The target is a bacterial HicB-like antitoxin of toxin-antitoxin system domain-containing protein.

Target sequence: MAKVKPQFTAVFEKSTKWYIGWVEEIPGVNTQGKTLTEAKKNLKEALAMVLESNREQAHRSHRGQHLIRTLITPATL

Starting antibody Fv, with heavy (HC) and light (LC) chains each numbered sequentially: VH: EVQLVESGGGLVQPGGSLRLSCAASGFELEINLMHWVRQAPGKGLEWVAATFVPRRWKTYADSVKGRFTISADTSKNTAYLQMNSLRAEDTAVYYCARSIYIPGRLFFYWGQGTLVTVSS VL: DIQMTQSPSSLSASVGDRVTITCRASQSIYNLLAWYQQKPGKAPKLLIYSATRLDSGVPSRFSGSRSGTDFTLTISSLQPEDFATYYCQQLYKDFTFGQGTKVEIK

All structures and changes in binding described here were predictions, not measurements.

The first mutant, LC F95Y in CDR-L3, was computed to be about neutral. The phenylalanine had rested against G28, in a loop of the target, and the tyrosine only grazed that residue. The added hydroxyl found no hydrogen-bond partner on the target, so it appeared to be tolerated without adding anything. The starting sequence remained the working design.

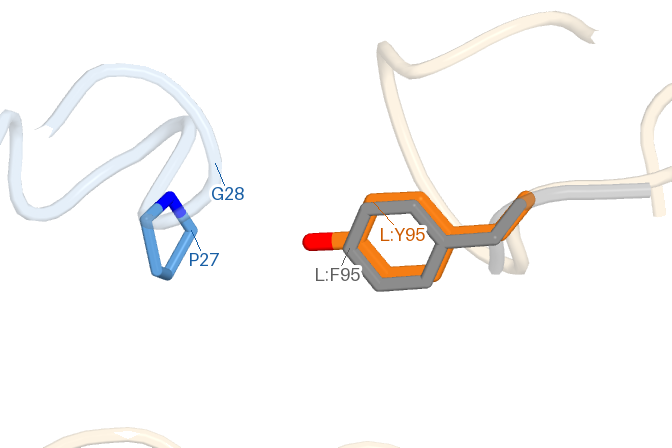
LC F95Y beside target P27 and G28, with the old side chain in gray, the new one in orange and the target's residues in blue. Throughout, dashed lines are the polar contacts of just the one model drawn; the text counts only contacts that most of the models share.

HC P54W, in CDR-H2, was favored by the calculation. Proline had scarcely reached target E13. Tryptophan hydrogen-bonded to that glutamate and packed against it and against target S15, I20 and W22. An indole offers both a broad nonpolar face and an NH donor, which probably suited this mix of greasy and polar side chains. Some contacts elsewhere were lost, including the salt bridge from HC E28 to target K17, but the mutant became the working design.

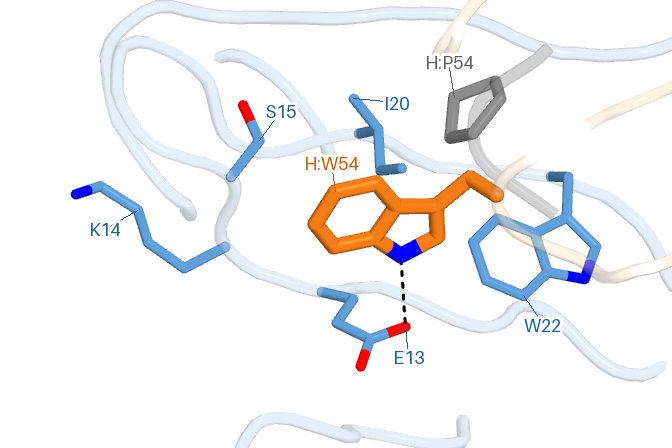
HC P54W with target E13, K14, S15, I20 and W22.

HC L33Q, in CDR-H1, was computed to be strongly unfavorable and was dropped. Leucine had packed on target G28, whereas glutamine made only glancing contact with target G28 and N30. Nearby, HC F52 came away from target W22 and N30, and HC W54 lost its hydrogen bond to target E13. A polar amide may have been a poor replacement for a leucine that helped seat these aromatic residues.

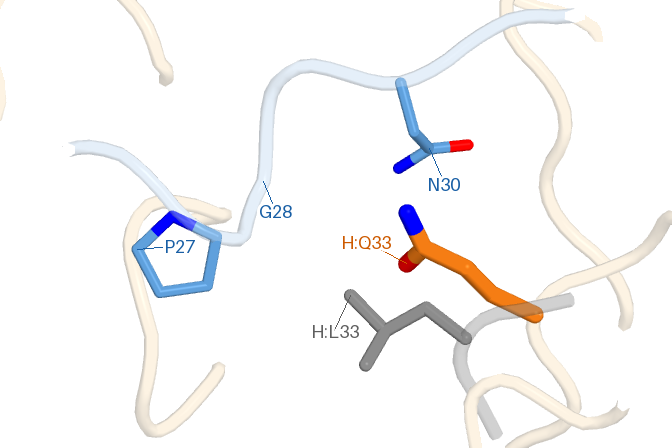
HC L33Q with target P27, G28 and N30.

The calculation strongly disfavored HC Y101R, in CDR-H3. Tyrosine had packed against target V29, A46, M49 and V50, while its backbone hydrogen-bonded to the backbone of target N30 and to target T31. Arginine packed only on target N30 and A46, those hydrogen bonds disappeared, and the pose shifted. A flexible, charged side chain was probably ill suited to the nonpolar surface between the target's strand and helix. Tyrosine was kept.

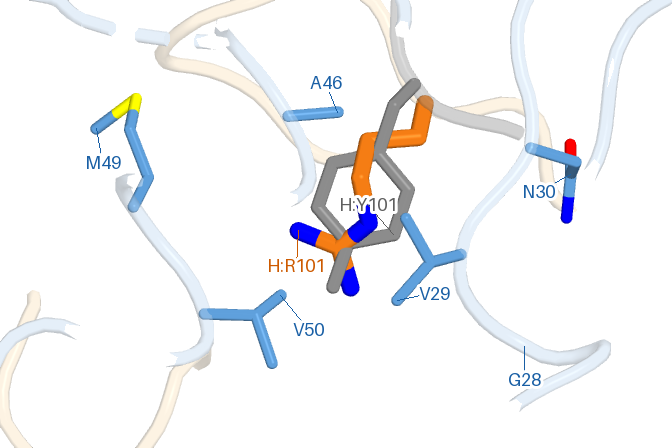
HC Y101R with target G28, V29, N30, A46, M49 and V50.

In CDR-L1, LC N31E was computed to be unfavorable and was not adopted. Glutamate preserved the packing and the backbone-to-backbone hydrogen bond with target V50, but lost the bond that asparagine had made to the backbone of target M49. It also brought a negative charge close to target E52. The likely costs were that repulsion and the loss of an amide, which can donate a hydrogen bond to a backbone carbonyl as a carboxylate cannot.

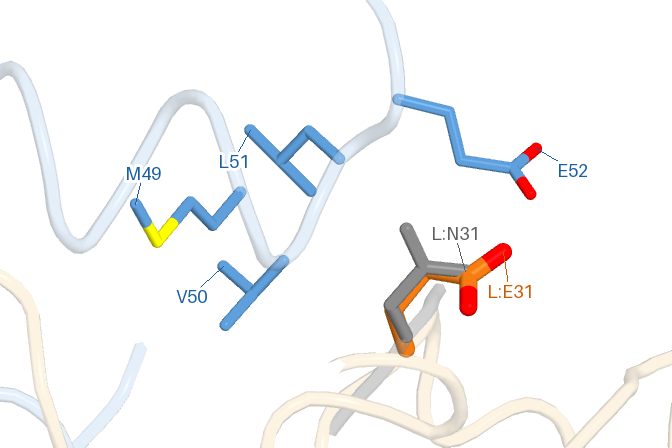
LC N31E with target M49, V50, L51 and E52.

HC L33I was disfavored by the calculation, though less severely than glutamine at the same position. Isoleucine still packed on target G28 and added contact with target N30, so its own contacts did not explain the result. Elsewhere, LC L32 lost target I26 and LC F95 lost target P27. Hydrophobicity alone was evidently insufficient, and the shape of leucine may have mattered to how both chains met this loop. Leucine stayed.

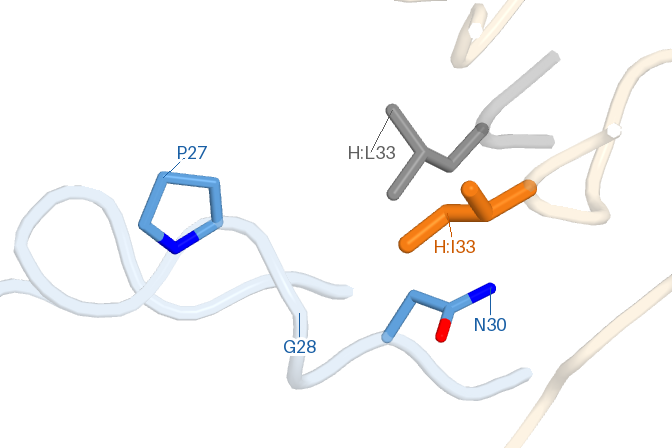
HC L33I with target P27, G28 and N30.

LC Y92E, in CDR-L3, was computed to be highly unfavorable. The tyrosine had lain against target I26. Glutamate gave up that packing and instead made a backbone-to-backbone hydrogen bond with target G28, while HC L33 and LC F95 lost contacts with the same loop. The new bond apparently could not make up for replacing a ring with a charge beside a hydrophobic residue, and the substitution was discarded.

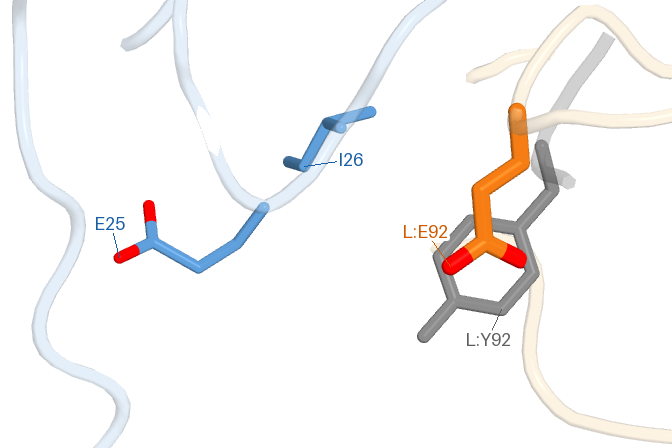
LC Y92E with target E25 and I26.

LC F95E was also strongly disfavored by the calculation. In the working design, phenylalanine packed on target P27 and G28. The mutant could not be placed on the target with confidence, so no new contacts could be assigned. A carboxylate would plausibly be a poor match for a proline and glycine surface that offers no positive charge. The working design was unchanged.

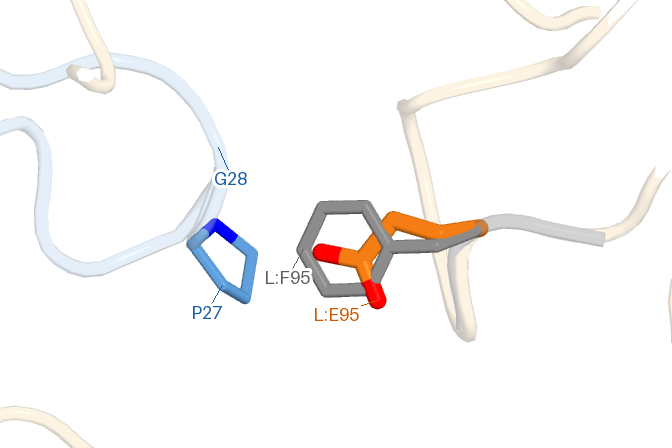
LC F95E, laid onto the earlier design's pose, with target P27 and G28.

Another substitution there, LC F95P, was computed to be very unfavorable and was set aside. Again, no reliable binding arrangement emerged. Proline is nonpolar, but it is much shorter than phenylalanine and constrains the backbone. Since tyrosine had been tolerated while glutamate and proline had not, the position seemed to call for an aromatic ring next to target P27 and G28.

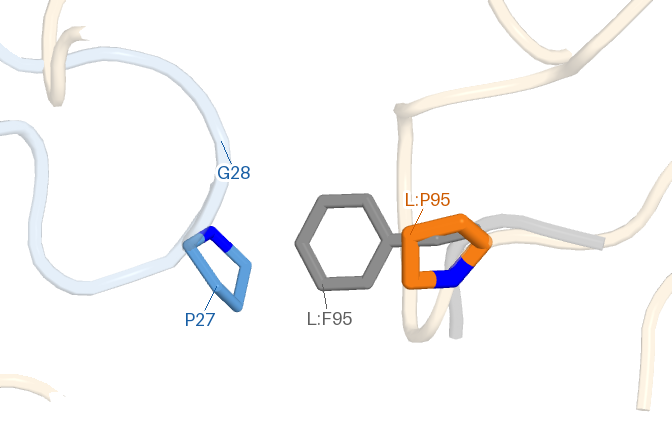
LC F95P, laid onto the earlier design's pose, with target P27 and G28.

LC R53K, in CDR-L2, was neither favored nor disfavored to any clear degree. Both arginine and lysine packed on target M49. Each carries a positive charge at the end of a long aliphatic stem, which probably made them interchangeable for this contact. The working design retained arginine.

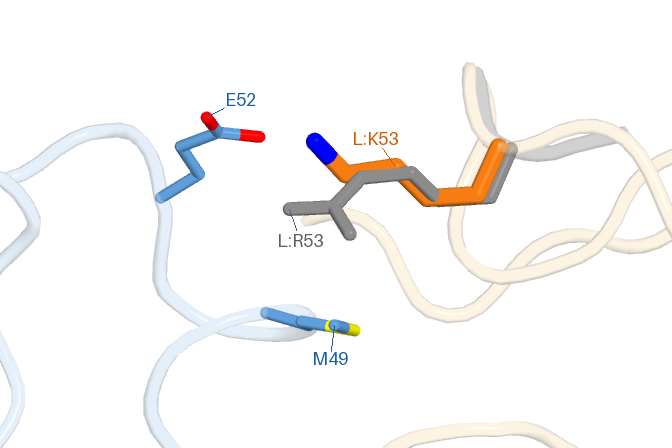
LC R53K with target M49 and E52.

HC Y101L was computed to be unfavorable, by a smaller margin than arginine. Leucine preserved the backbone hydrogen bonds to target N30 and T31 and the packing on target A46, but no longer packed on target V29, M49 or V50. This suggested that a nonpolar side chain could hold the backbone in place, but that a larger, flatter one covered the site better. The mutant was not carried forward.

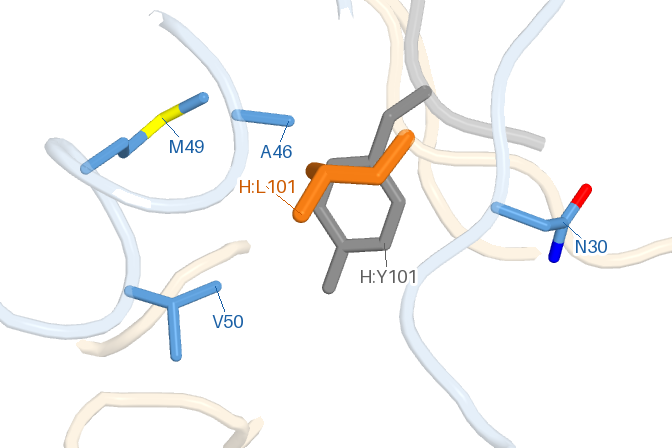
HC Y101L, with the old binder laid onto the new pose, beside target N30, A46, M49 and V50.

The calculation disfavored LC Y30K, in CDR-L1. Tyrosine had packed on target F8 and L51, while lysine left both and merely brushed target V50. LC Y92 also lost its contact with target I26. A slender, charged side chain was probably a poor substitute for a ring on this hydrophobic patch, and tyrosine remained.

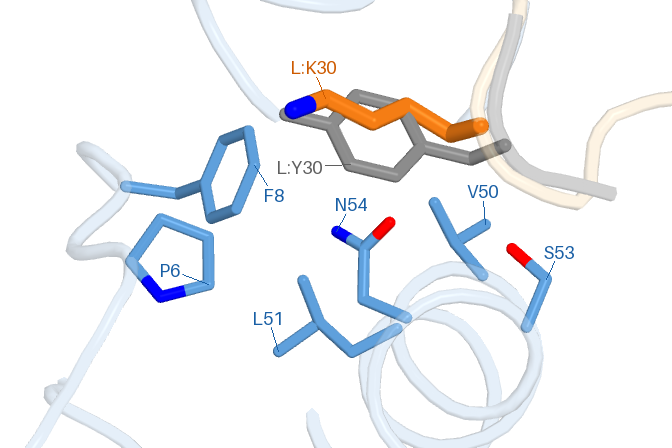
LC Y30K with target P6, F8, V50, L51, S53 and N54.

HC P103K, in CDR-H3, was computed to be favorable. Proline had only skimmed K41, N42, E45 and A46 on the target's helix. With lysine in its place, the backbone at this position hydrogen-bonded to target N42. Proline lacks a backbone NH, so removing it may have made that bond possible. A positive charge near target E45 might also have helped, although no salt bridge appeared. This mutant, carrying HC P54W+P103K, became the working design.

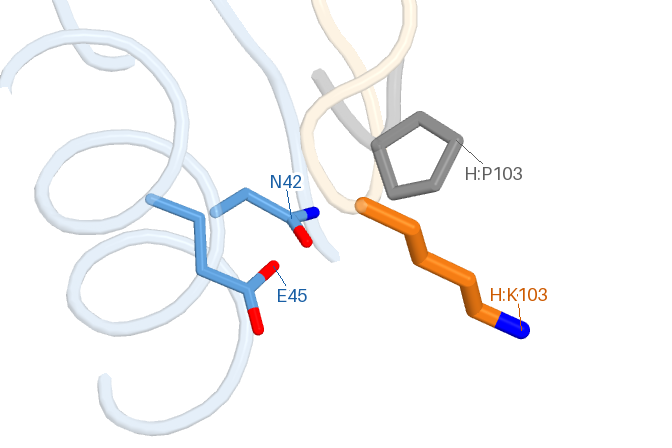
HC P103K with target N42 and E45.

HC Y101F was computed to be essentially neutral. Phenylalanine reproduced what tyrosine did in the new working design, packing on target V29 and A46 and making the backbone hydrogen bonds to target N30 and T31. Taken with the arginine and leucine mutants, this pointed to the ring as the useful feature and the hydroxyl as dispensable. With no clear gain, tyrosine was retained.

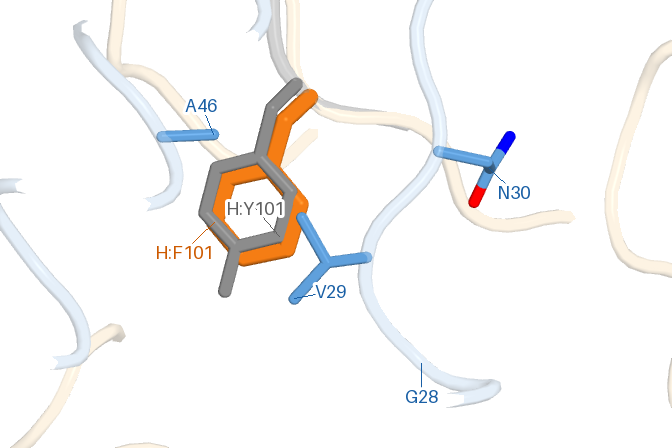
HC Y101F with target G28, V29, N30 and A46.

HC W54H was heavily disfavored by the calculation. Histidine still hydrogen-bonded to target E13 and packed on target S15, I20 and W22, as tryptophan had, so the contacts did little to explain so large a drop. One possibility was that the smaller, more polar imidazole buried less nonpolar surface than the indole while touching much the same residues. Tryptophan stayed in the working design.

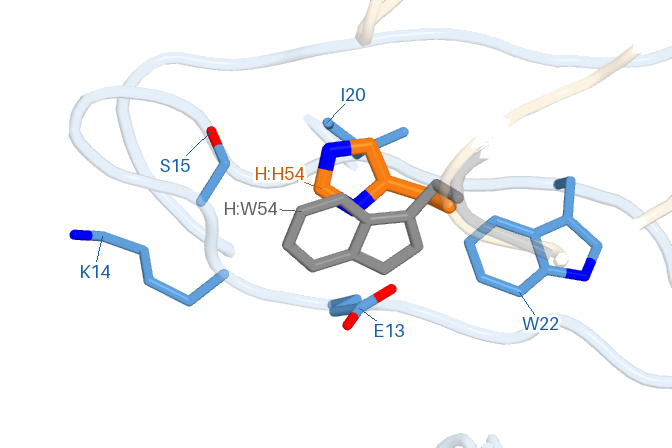
HC W54H with target E13, K14, S15, I20 and W22.

In CDR-H3, HC S99K was computed to be strongly unfavorable and was rejected. The serine's backbone had hydrogen-bonded to target N30. With lysine, that bond was gone and the residue hardly touched target N30. A small side chain may have been needed for the loop to approach the target's strand closely, though this mutant alone could not separate the effect of bulk from that of charge.

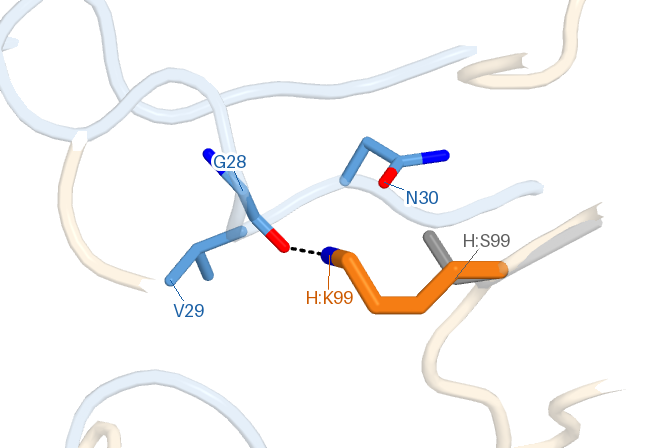
HC S99K with target G28, V29 and N30.

HC G104K, also in CDR-H3, was favored by the calculation. Glycine had made only faint contact with target E45, A46 and M49, whereas lysine packed against target E45. In addition, HC Y101 regained its packing on target M49 and V50, and HC L33 returned to target G28, although some LC contacts were lost. The lysine probably added contact surface and a complementary charge beside the acidic residue, even without a modelled salt bridge. It was carried into the working design.

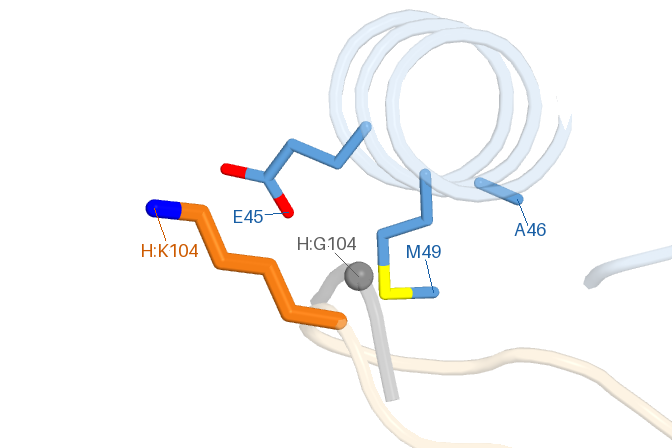
HC G104K with target E45, A46 and M49.

The best design overall was HC P54W+P103K+G104K, with the LC unchanged. It was computed to be far more favorable than the starting design, and its interface was predicted with confidence.

Final sequence: VH: EVQLVESGGGLVQPGGSLRLSCAASGFELEINLMHWVRQAPGKGLEWVAATFVWRRWKTYADSVKGRFTISADTSKNTAYLQMNSLRAEDTAVYYCARSIYIKKRLFFYWGQGTLVTVSS VL: DIQMTQSPSSLSASVGDRVTITCRASQSIYNLLAWYQQKPGKAPKLLIYSATRLDSGVPSRFSGSRSGTDFTLTISSLQPEDFATYYCQQLYKDFTFGQGTKVEIK

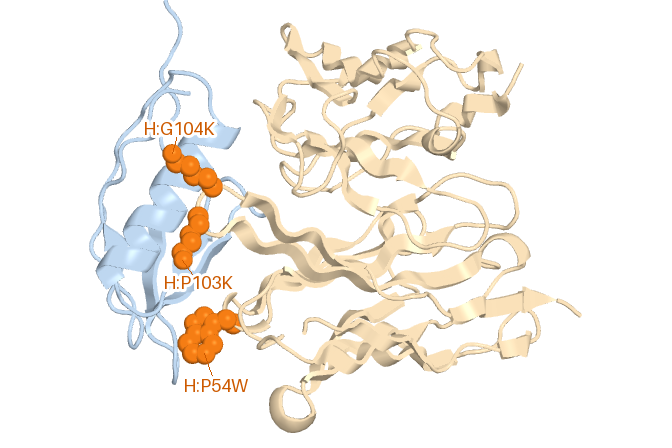
The whole final complex, with the target in pale blue, the binder in pale orange and the side chains that differ from the start as orange spheres.

Overall, the predictions favored aromatic side chains on the target's nonpolar patches. HC 54 did best with tryptophan, which covered target I20 and W22 and hydrogen-bonded to target E13. HC 101 accepted tyrosine or phenylalanine between target V29 and the helix bearing A46, M49 and V50, with its backbone bonded to target N30 and T31. Tyrosine was preferred at LC 30, against target F8 and L51, and at LC 92, against target I26, while either phenylalanine or tyrosine served at LC 95 beside target P27 and G28. Around these rings, the calculation favored leucine at HC 33, a small serine at HC 99 and asparagine at LC 31 for bonding to the target's backbone. Lysine was favored at HC 103 and HC 104, facing target N42 and E45, and either arginine or lysine sufficed at LC 53.

The predictions argued against replacing the interface rings with charged residues, putting an acid near target E52, or placing lysine at HC 99 next to the target's strand. They also disfavored proline at LC 95, glutamine at HC 33, and some seemingly mild changes in size or shape: histidine at HC 54, leucine at HC 101 and isoleucine at HC 33. The predicted gains all came where a proline or glycine that made little contact gave way to a larger side chain suited to the neighboring target surface.